# Changing a minibinder against a protein tyrosine phosphatase, step by step

The target is a protein tyrosine phosphatase from Eubacteriales.

Target sequence: MIDIHSHIIPGIDDGARSMEMTIEMLKTAEQSGIKQVFATPHYLLEYGEAKIDEVKGHVAEINKILQEENIDIRVYSGQEVYFTENIVTDYIDGNIGTLNDSRYMLIEFDMRKFESSIFDHLYELQVKGITPIIAHVERYKYIMQTPELINRFIGEGYLFQLNSGSIEGKFGVEVQKTAKMLLKNGVYNFIGSDAHNISASRGMDLKGALSLIDIDNLKKFEESSQLLIDNKNIDFTGNLIKKKNFLFSIFKR

Starting binder sequence: DEDNRRDRDEFNRLLTERMDRVEAEVKGRPGGDAAYWAAYDEIRAELMVRFARRYAERMARRAAQ

Structure prediction before any mutation:
């Protein structure tokens, strides 16, 4: 299984605080049956944060240590890019990059407020050959409140990453319910831990989440993640989301 | 530069201090992990906005020099 979303690089963001913690997190992932991990530190403040080339250097250092310690995990580079109106400029300037230098970029939206400006800016990235992967979409309040909004994201050609903690209820019942509904409709192509440390709540132990997910989705996550690594085309193959409450749809106009 | 580094350090310090307090308050309670992550998201969102503004102001001052 492949984890496409983690904060394992030591000292670079709000994730791992030391190389010792990084290695402990990765050993936990290995014990869960994870063989490949993406390091996706935040790019969100647009200053003082690691640029994609710096992230690659840290990933190379981590992989060297893993080989020396005989830990059976491969780490790939990436970033968790927080959406701003500067996202296209940040890409052109070389501040942000994609997962494993592929066409796929992991992007986080504001979790509480929907910004319709995302569509025009992400379209400019798509013209440049980038396909957005939207991080933990089940955690966004506006998706939980109006799940059919995701149909617009689907129609734009975006792909989606499930947070393992969401299906386990670590972010509460509403996030879990939303994750289960989206999972049932085949919305996700990827899973990630979004791990920041060695704790039970934000660690890299994926065994619980993997036991709660059906075999067809688990196969899809592994296949899609391998296609991502190989920079190959990945199609959305899920269903559109029906309106949550037909009788009240008129009141939301 | 040194202003950017100080802002990053302050962001991380504020987040750590507030989340340490939240962790102590919810430790051992039913649903405490969910409450922890809800507080984390609110605190991070506040800090992101604050520090994004500080950065933008600093860059504007430098461009005017």
């Amino acid at each position: 299984m492949i984890d496409i979303h983690s904060h394992i690089i030591p000292g670079i963001d709000d994730g791992a605080r030391s190389m010792e913690m990084t290695i402990e997190m990765l050993k936990t992932a290995e014990q869960s049956g994870i063989k490949q991990v993406f390091a996706t530190p935040h790019y969100l403040l647009e200053y003082g944060e690691a640029k994609i080339d710096e992230v690659k250097g840290h990933v190379a250092e981590i992989n060297k240590i893993l080989q020396e310690e005989n830990i059976d995990i491969r780490v790939y580079s990436g970033q968790e890019v927080y959406f701003t109106e500067n996202i296209v400029t940040d890409y052109i300037d070389g501040n942000i990059g994609t997962l494993n230098d592929s066409r796929y970029m992991l992007i986080e939206f504001d979790m509480r407020k929907f910004e319709s400006s995302i569509f025009d800016h992400l379209y400019e990235l798509q013209v440049k050959g980038i396909t957005p992967i939207i991080a933990h979409v089940e955690r966004y309040k506006y998706i939980m409140q109006t799940p059919e909004l995701i149909n617009r994201f689907i129609g734009e050609g975006y792909l989606f990453q499930l947070n393992s903690g969401s299906i386990e209820g670590k972010f509460g019942v509403e996030v879990q319910k939303t994750a289960k509904m989206l999972l049932k409709n085949g919305v996700y192509n990827f899973i990630g831990s979004d791990a920041h440390n060695i704790s039970a709540s934000r660690g890299m132990d994926l065994k619980g989440a993997l036991s709660l997910i059906d075999i067809d989705n688990l196969k899809k996550f592994e296949e899609s993640s391998q296609l991502l690594i190989d920079n190959k085309n990945i199609d959305f193959t899920g269903n559109l989301i029906k309106k949550k409450n037909f009788l009240f749809s008129i009141f939301k106009r | 530069d040194e202003d950017n580094r100080r802002d990053r350090d302050e962001f991380n310090r504020l987040l750590t201090e507030r989340m340490d307090r939240v962790e102590a308050e919810v430790k051992g309670r039913p649903g405490g992990d969910a409450a922890y992550w809800a507080a984390y998201d609110e605190i991070r969102a506040e800090l992101m906005v604050r520090f994004a503004r500080r950065y933008a102001e600093r860059m504007a001052r430098r461009a005017a020099q």

All structures and binding effects described here are predicted by computation, and none has been measured.

## Positions along the binder's two helices

Step 1. What does N4->D, near the start of the binder's first helix, do?

Prediction: Computed binding stays about the same. The change replaces a neutral amide with a negative charge of similar size. The starting design has no reliable placement on the target, and neither does this variant, so there are no contacts to compare. The starting design remains the reference, the best design so far on which each step is built.

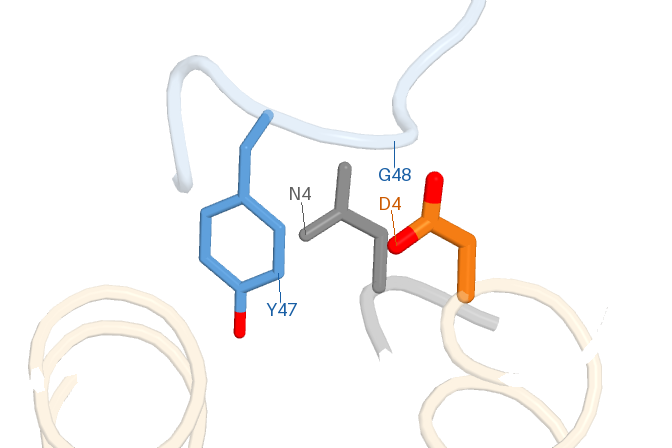
Binder change N4->D with target Y47 and G48, showing the old side chain in gray, the new one in orange and target residues in blue. Here and below, any dashes link polar atoms that lie close in one sampled model; the text goes by what most predictions agree on, which may be fewer bonds.

Step 2. What about Y55->W, toward the end of the binder's second helix?

Prediction: There is no real change in computed binding. Tryptophan offers a larger aromatic surface than tyrosine, but the binder finds no definite position with either ring. The change is dropped.

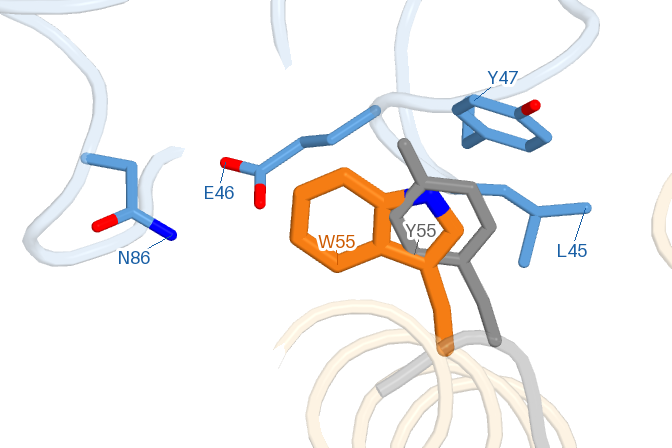
Binder change Y55->W with target L45, E46, Y47 and N86.

Step 3. What happens when the binder's N4->D is paired with R50->E in its second helix?

Prediction: Computed binding holds level. Adding one acid and turning a basic residue into another makes the binder more negative, yet how it meets the target is still unresolved. Neither change is kept.

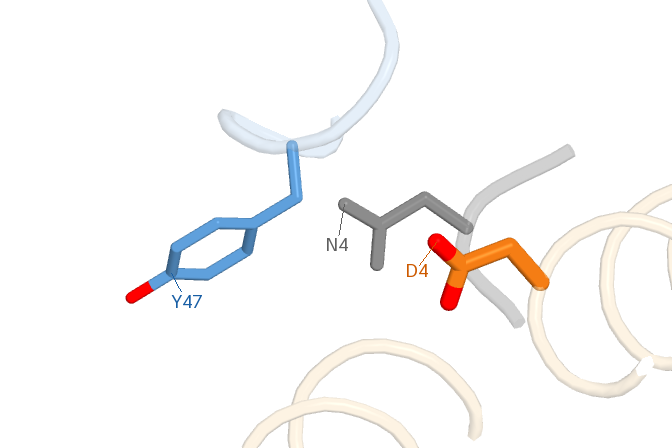
Binder change N4->D with target Y47.

Step 4. How does the binder respond to F51->M in its second helix?

Prediction: The variant roughly matches the reference in computed binding. Methionine keeps the position hydrophobic while trading a rigid ring for a flexible chain. No dependable interface appears, and the binder keeps F51.

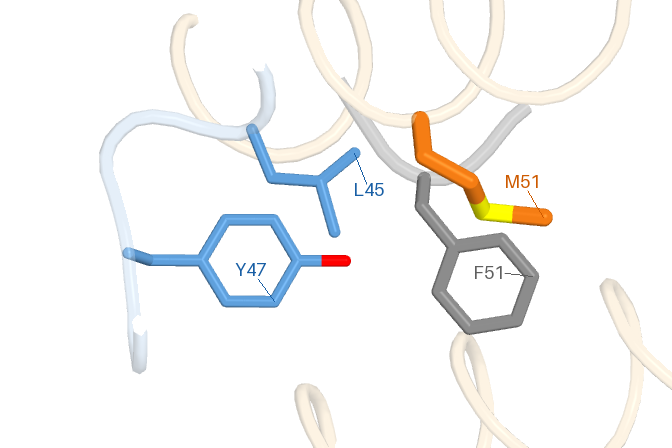
Binder change F51->M with target L45 and Y47.

Step 5. What comes of E42->R together with F51->I, both in the binder's second helix?

Prediction: Computed binding hardly moves. This pair makes the binder more positive and puts a branched hydrophobic side chain where a ring was. Like the opposite charge shift in step 3, it leaves the binder's placement uncertain, and the reference stands.

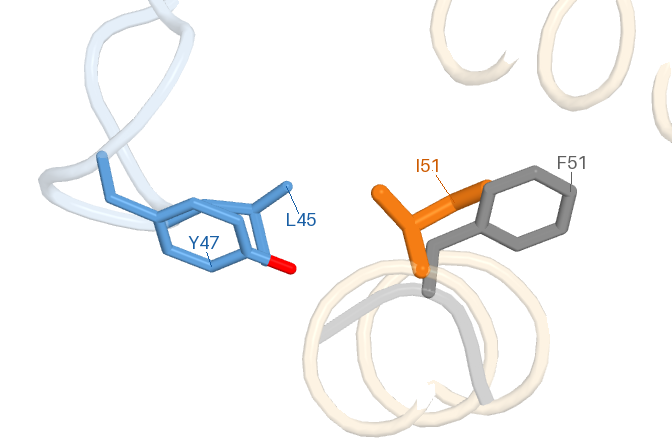
Binder change F51->I with target L45 and Y47, the old binder overlaid on the new pose.

Step 6. What is the effect of Y55->F on the binder?

Prediction: It leaves computed binding about where it was. Phenylalanine keeps tyrosine's ring and removes its hydroxyl group. The model still cannot place the binder with confidence, so the change is set aside.

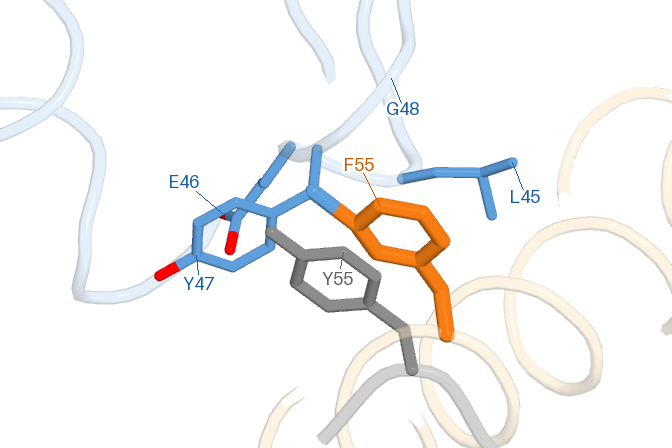
Binder change Y55->F with target L45, E46, Y47 and G48.

Step 7. How do Y55->H and A64->L, both late in the binder's second helix, fare together?

Prediction: Computed binding is essentially unchanged. Histidine brings a smaller, more polar ring, and leucine adds hydrophobic bulk near the end of the chain. Neither can be assigned a trustworthy contact, and the starting design is still the reference.

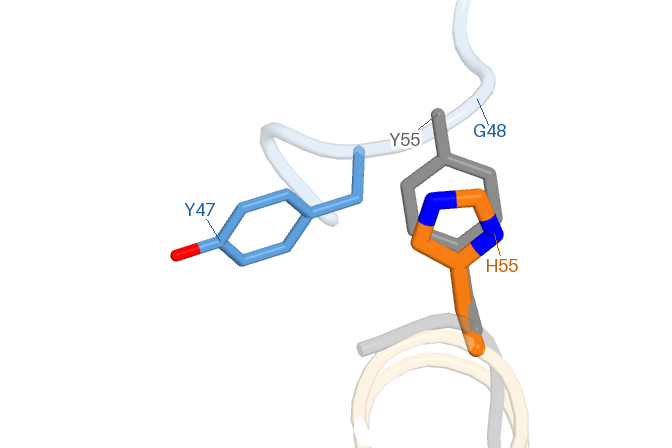
Binder change Y55->H with target Y47 and G48, the old binder overlaid on the new pose.

Step 8. What happens when Y55->H is paired with E23->Q in the binder's first helix?

Prediction: Computed binding goes up sharply. The binder now takes a defined position on the target. Its H55 rests against target Y47, a pairing that suits two flat rings, while its Q23 just grazes target S201.

Glutamine is close to glutamate in shape but has no charge, which may help at a site rich in acidic residues. That is only an inference, since such a light contact explains little of so large a gain. Y55->H brought no gain alongside A64->L, and E23->Q is untested alone, so the credit belongs to the pair. Both changes enter the new reference.

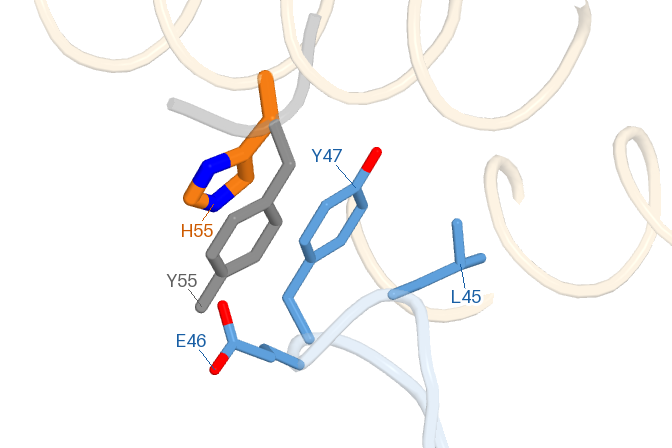
Binder change Y55->H with target L45, E46 and Y47.

## The target's loops around L45 and K170

Step 9. What do F11->Y and F51->Y, one in each binder helix, do together?

Prediction: Computed binding stays close to that of the reference. Binder F11 lies against target L44 and L45, whereas Y11 keeps only L45. Binder F51 makes a backbone hydrogen bond to target Y47, whereas Y51 merely brushes target L45.

The contacts thin out without a clear cost, so they do not fully explain the result. Perhaps keeping both aromatic rings preserves enough of the binder's shape. The reference retains its phenylalanines.

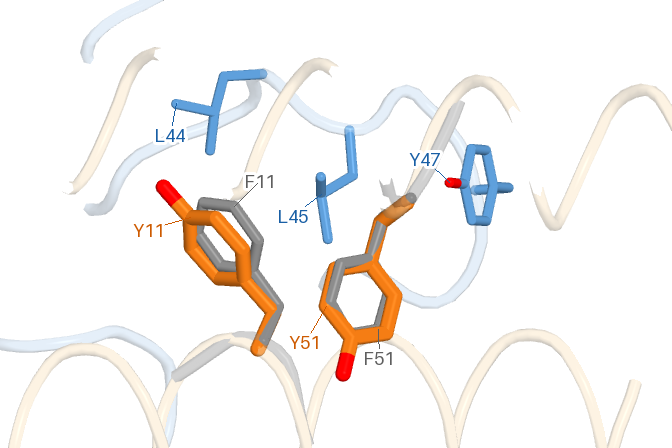
Binder changes F11->Y and F51->Y with target L44, L45 and Y47.

Step 10. What follows from A34->D and M48->E in the binder's second helix?

Prediction: Computed binding goes down steeply, and the binder no longer has a reliable placement. In the reference, binder A34 sits against target F171 and forms a backbone-to-backbone hydrogen bond with target K170. Binder M48 nestles against target L44 and Y82.

Both changes put a carboxylate where a nonpolar side chain met hydrophobic or aromatic neighbors. Pulling a charge away from water without giving it a partner is costly, so either change could be responsible. Both are discarded.

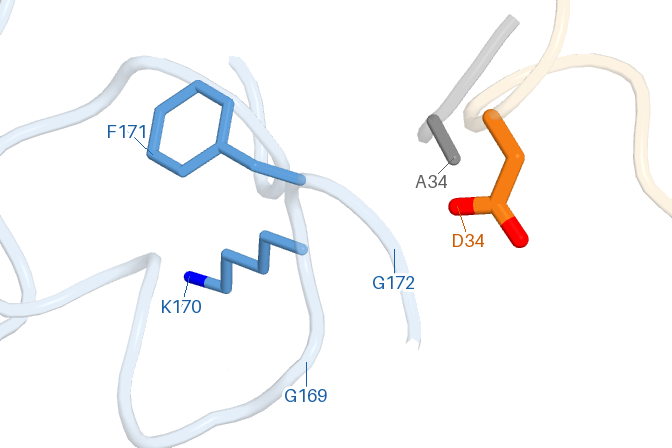
Binder change A34->D with target G169, K170, F171 and G172.

Step 11. What does the binder change F51->I do on its own?

Prediction: Computed binding goes down. Binder I51 leans on target L45, but the backbone hydrogen bond to target Y47 is gone. Distant contacts go too: the salt bridge from binder D20 to target R17, and the hydrogen bonds from binder A34 to target K170 and from binder Y36 to target R202.

Step 9 also lost the bond to target Y47, with little effect, so that bond alone is an unlikely explanation. The aromatic ring may help seat the whole binder, and isoleucine, which branches next to the backbone, may fill its space poorly. The same change was part of a neutral pair in step 5, when there was no defined interface to disturb. The binder keeps F51.

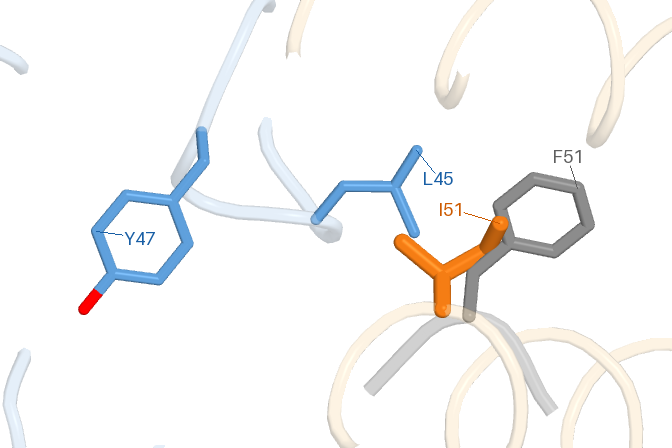
Binder change F51->I with target L45 and Y47.

## The middle and edges of the interface

Step 12. How does the binder fare with L15->F in its first helix and R44->M in its second?

Prediction: The pair sends computed binding far down. Binder L15 rests on target D14, while the bulkier F15 finds no lasting contact. Binder R44 lies along target L44 and forms a salt bridge with target E108. Methionine preserves that packing but has no charge to pair with the acid.

The binder also shifts on the target. Its R8 moves from target E49 to Y47, and its M48 picks up target L45, while its F11 loses target L45 and its N12 loses target D13. The missing salt bridge, a poorly fitting ring or both could drive this rearrangement. Neither change is carried forward.

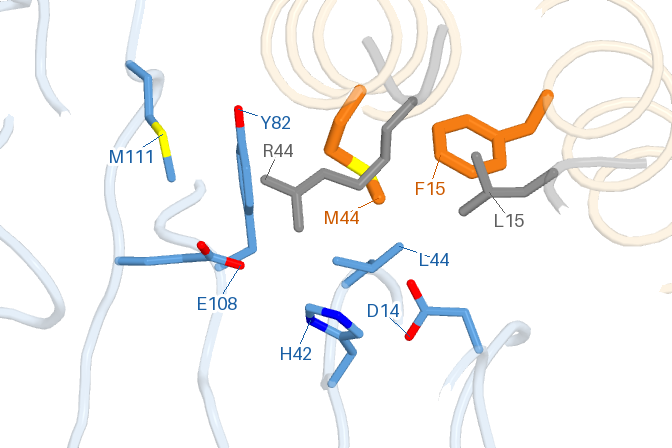
Binder changes R44->M and L15->F with target D14, H42, L44, Y82, E108 and M111.

Step 13. What about two leucines in the binder's second helix, A34->L and F51->L?

Prediction: Computed binding goes down by a wide margin. Binder L34 only skims target F171 and G172, and it lacks alanine's backbone hydrogen bond with target K170. Binder L51 gives up the bond to target Y47 and holds no steady contact in its place. The hydrogen bond from binder Y36 to target R202 disappears as well.

Taken with step 10, this suggests that binder position 34 needs to be small so that the two backbones can approach. However, neither step changes it alone, and step 11 shows that replacing the ring at binder position 51 can be costly by itself. The reference stays as it is.

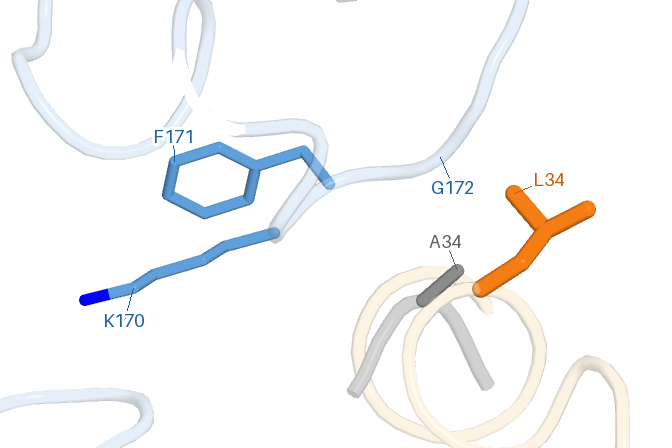
Binder change A34->L with target K170, F171 and G172.

## The target's loops around Y47 and D13

Step 14. What happens with N4->E and H55->Y, which returns binder position 55 to its starting residue?

Prediction: Computed binding goes down heavily. In the reference, binder N4 and H55 both press against target Y47, one from each helix. Afterward, binder E4 makes only glancing contact with target Y47 and G48, and binder Y55 has no stable partner on the target.

The loosened hold on target Y47 plausibly explains the drop. It fits the idea that histidine contributes to the gain in step 8, although the longer, charged side chain at binder position 4 may also matter. Both changes are dropped.

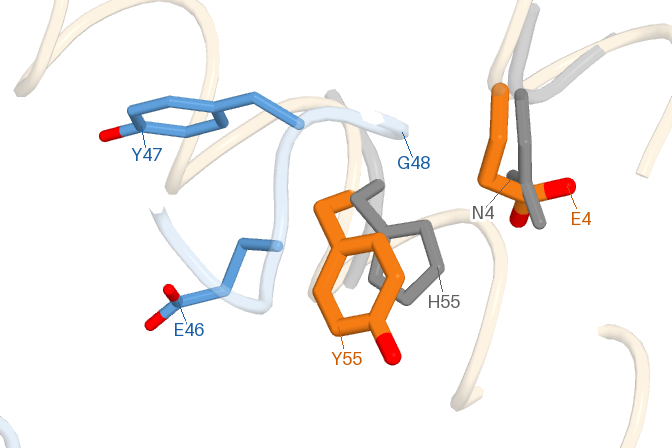
Binder changes N4->E and H55->Y with target E46, Y47 and G48.

Step 15. What does N12->Y, in the binder's first helix, do?

Prediction: Computed binding goes up. Binder N12 reaches only target D13. Tyrosine keeps that contact, extends across target D14, H42 and E49, and forms a hydrogen bond with E49. One helical turn away, binder R8 gains a hydrogen bond to the backbone of target I12.

Tyrosine seems to suit this polar patch because its ring can span neighboring loops while its hydroxyl can donate a hydrogen bond to an acid. As the only change in this step, it earns the credit and joins the reference.

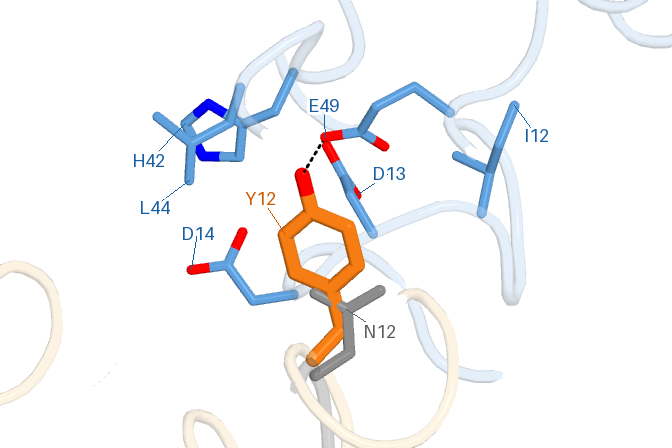
Binder change N12->Y with target I12, D13, D14, H42, L44 and E49.

## The whole interface

The best design overall carries N12->Y, E23->Q and Y55->H. Its computed binding is far above that of the starting design, and its interface is predicted with confidence.

Final binder sequence: DEDNRRDRDEFYRLLTERMDRVQAEVKGRPGGDAAYWAAYDEIRAELMVRFARRHAERMARRAAQ

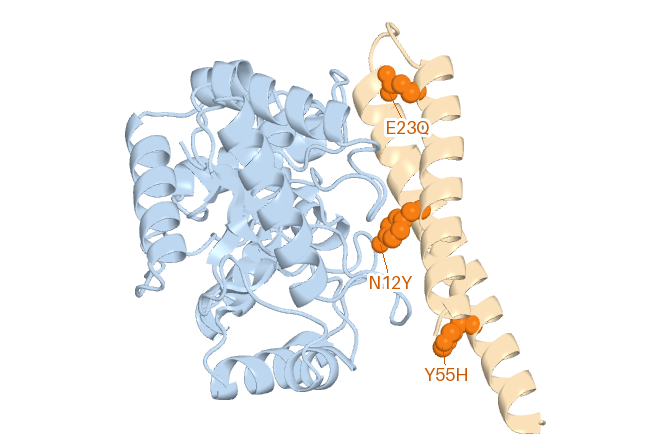
The final complex, with the target in pale blue, the binder in pale orange and the side chains from N12->Y, E23->Q and Y55->H as orange spheres.

Along the binder's first helix, the predictions favor tyrosine at position 12, reaching from target D13 and D14 to H42 and E49. Beside it, they favor an aromatic ring at 11 against target L44 and L45, and leucine at 15 against target D14. Charged binder residues flank this patch, with R5 pairing with target E54, R8 bonding to the backbone of target I12 and D20 pairing with target R17, though none of these is varied.

Around target Y47, the favored binder has asparagine at 4, histidine at 55 and an aromatic residue at 51. The histidine is supported in combination with neutral glutamine at binder position 23, which forms a hydrogen bond with target S201 in the final model.

Along the rest of the second helix, the predictions favor a small residue at 34 beside the backbone of target K170, a long positive side chain at 44 for target E108, and a hydrophobic one at 48 for target L44 and Y82. Other binder residues, also never varied, complete this face: D33, Y36 and W37 engage the target loops carrying K170 and R202, Y40 bonds to target D14, and D41 pairs with target R139.

The clearest thing to avoid is isoleucine in place of the ring at binder position 51. The predictions also disfavor acids at binder positions 34 and 48, leucines at 34 and 51, phenylalanine at 15 with methionine at 44, and glutamate at 4 with tyrosine at 55. Each of those warnings applies to the pair, since the share of either change is unknown.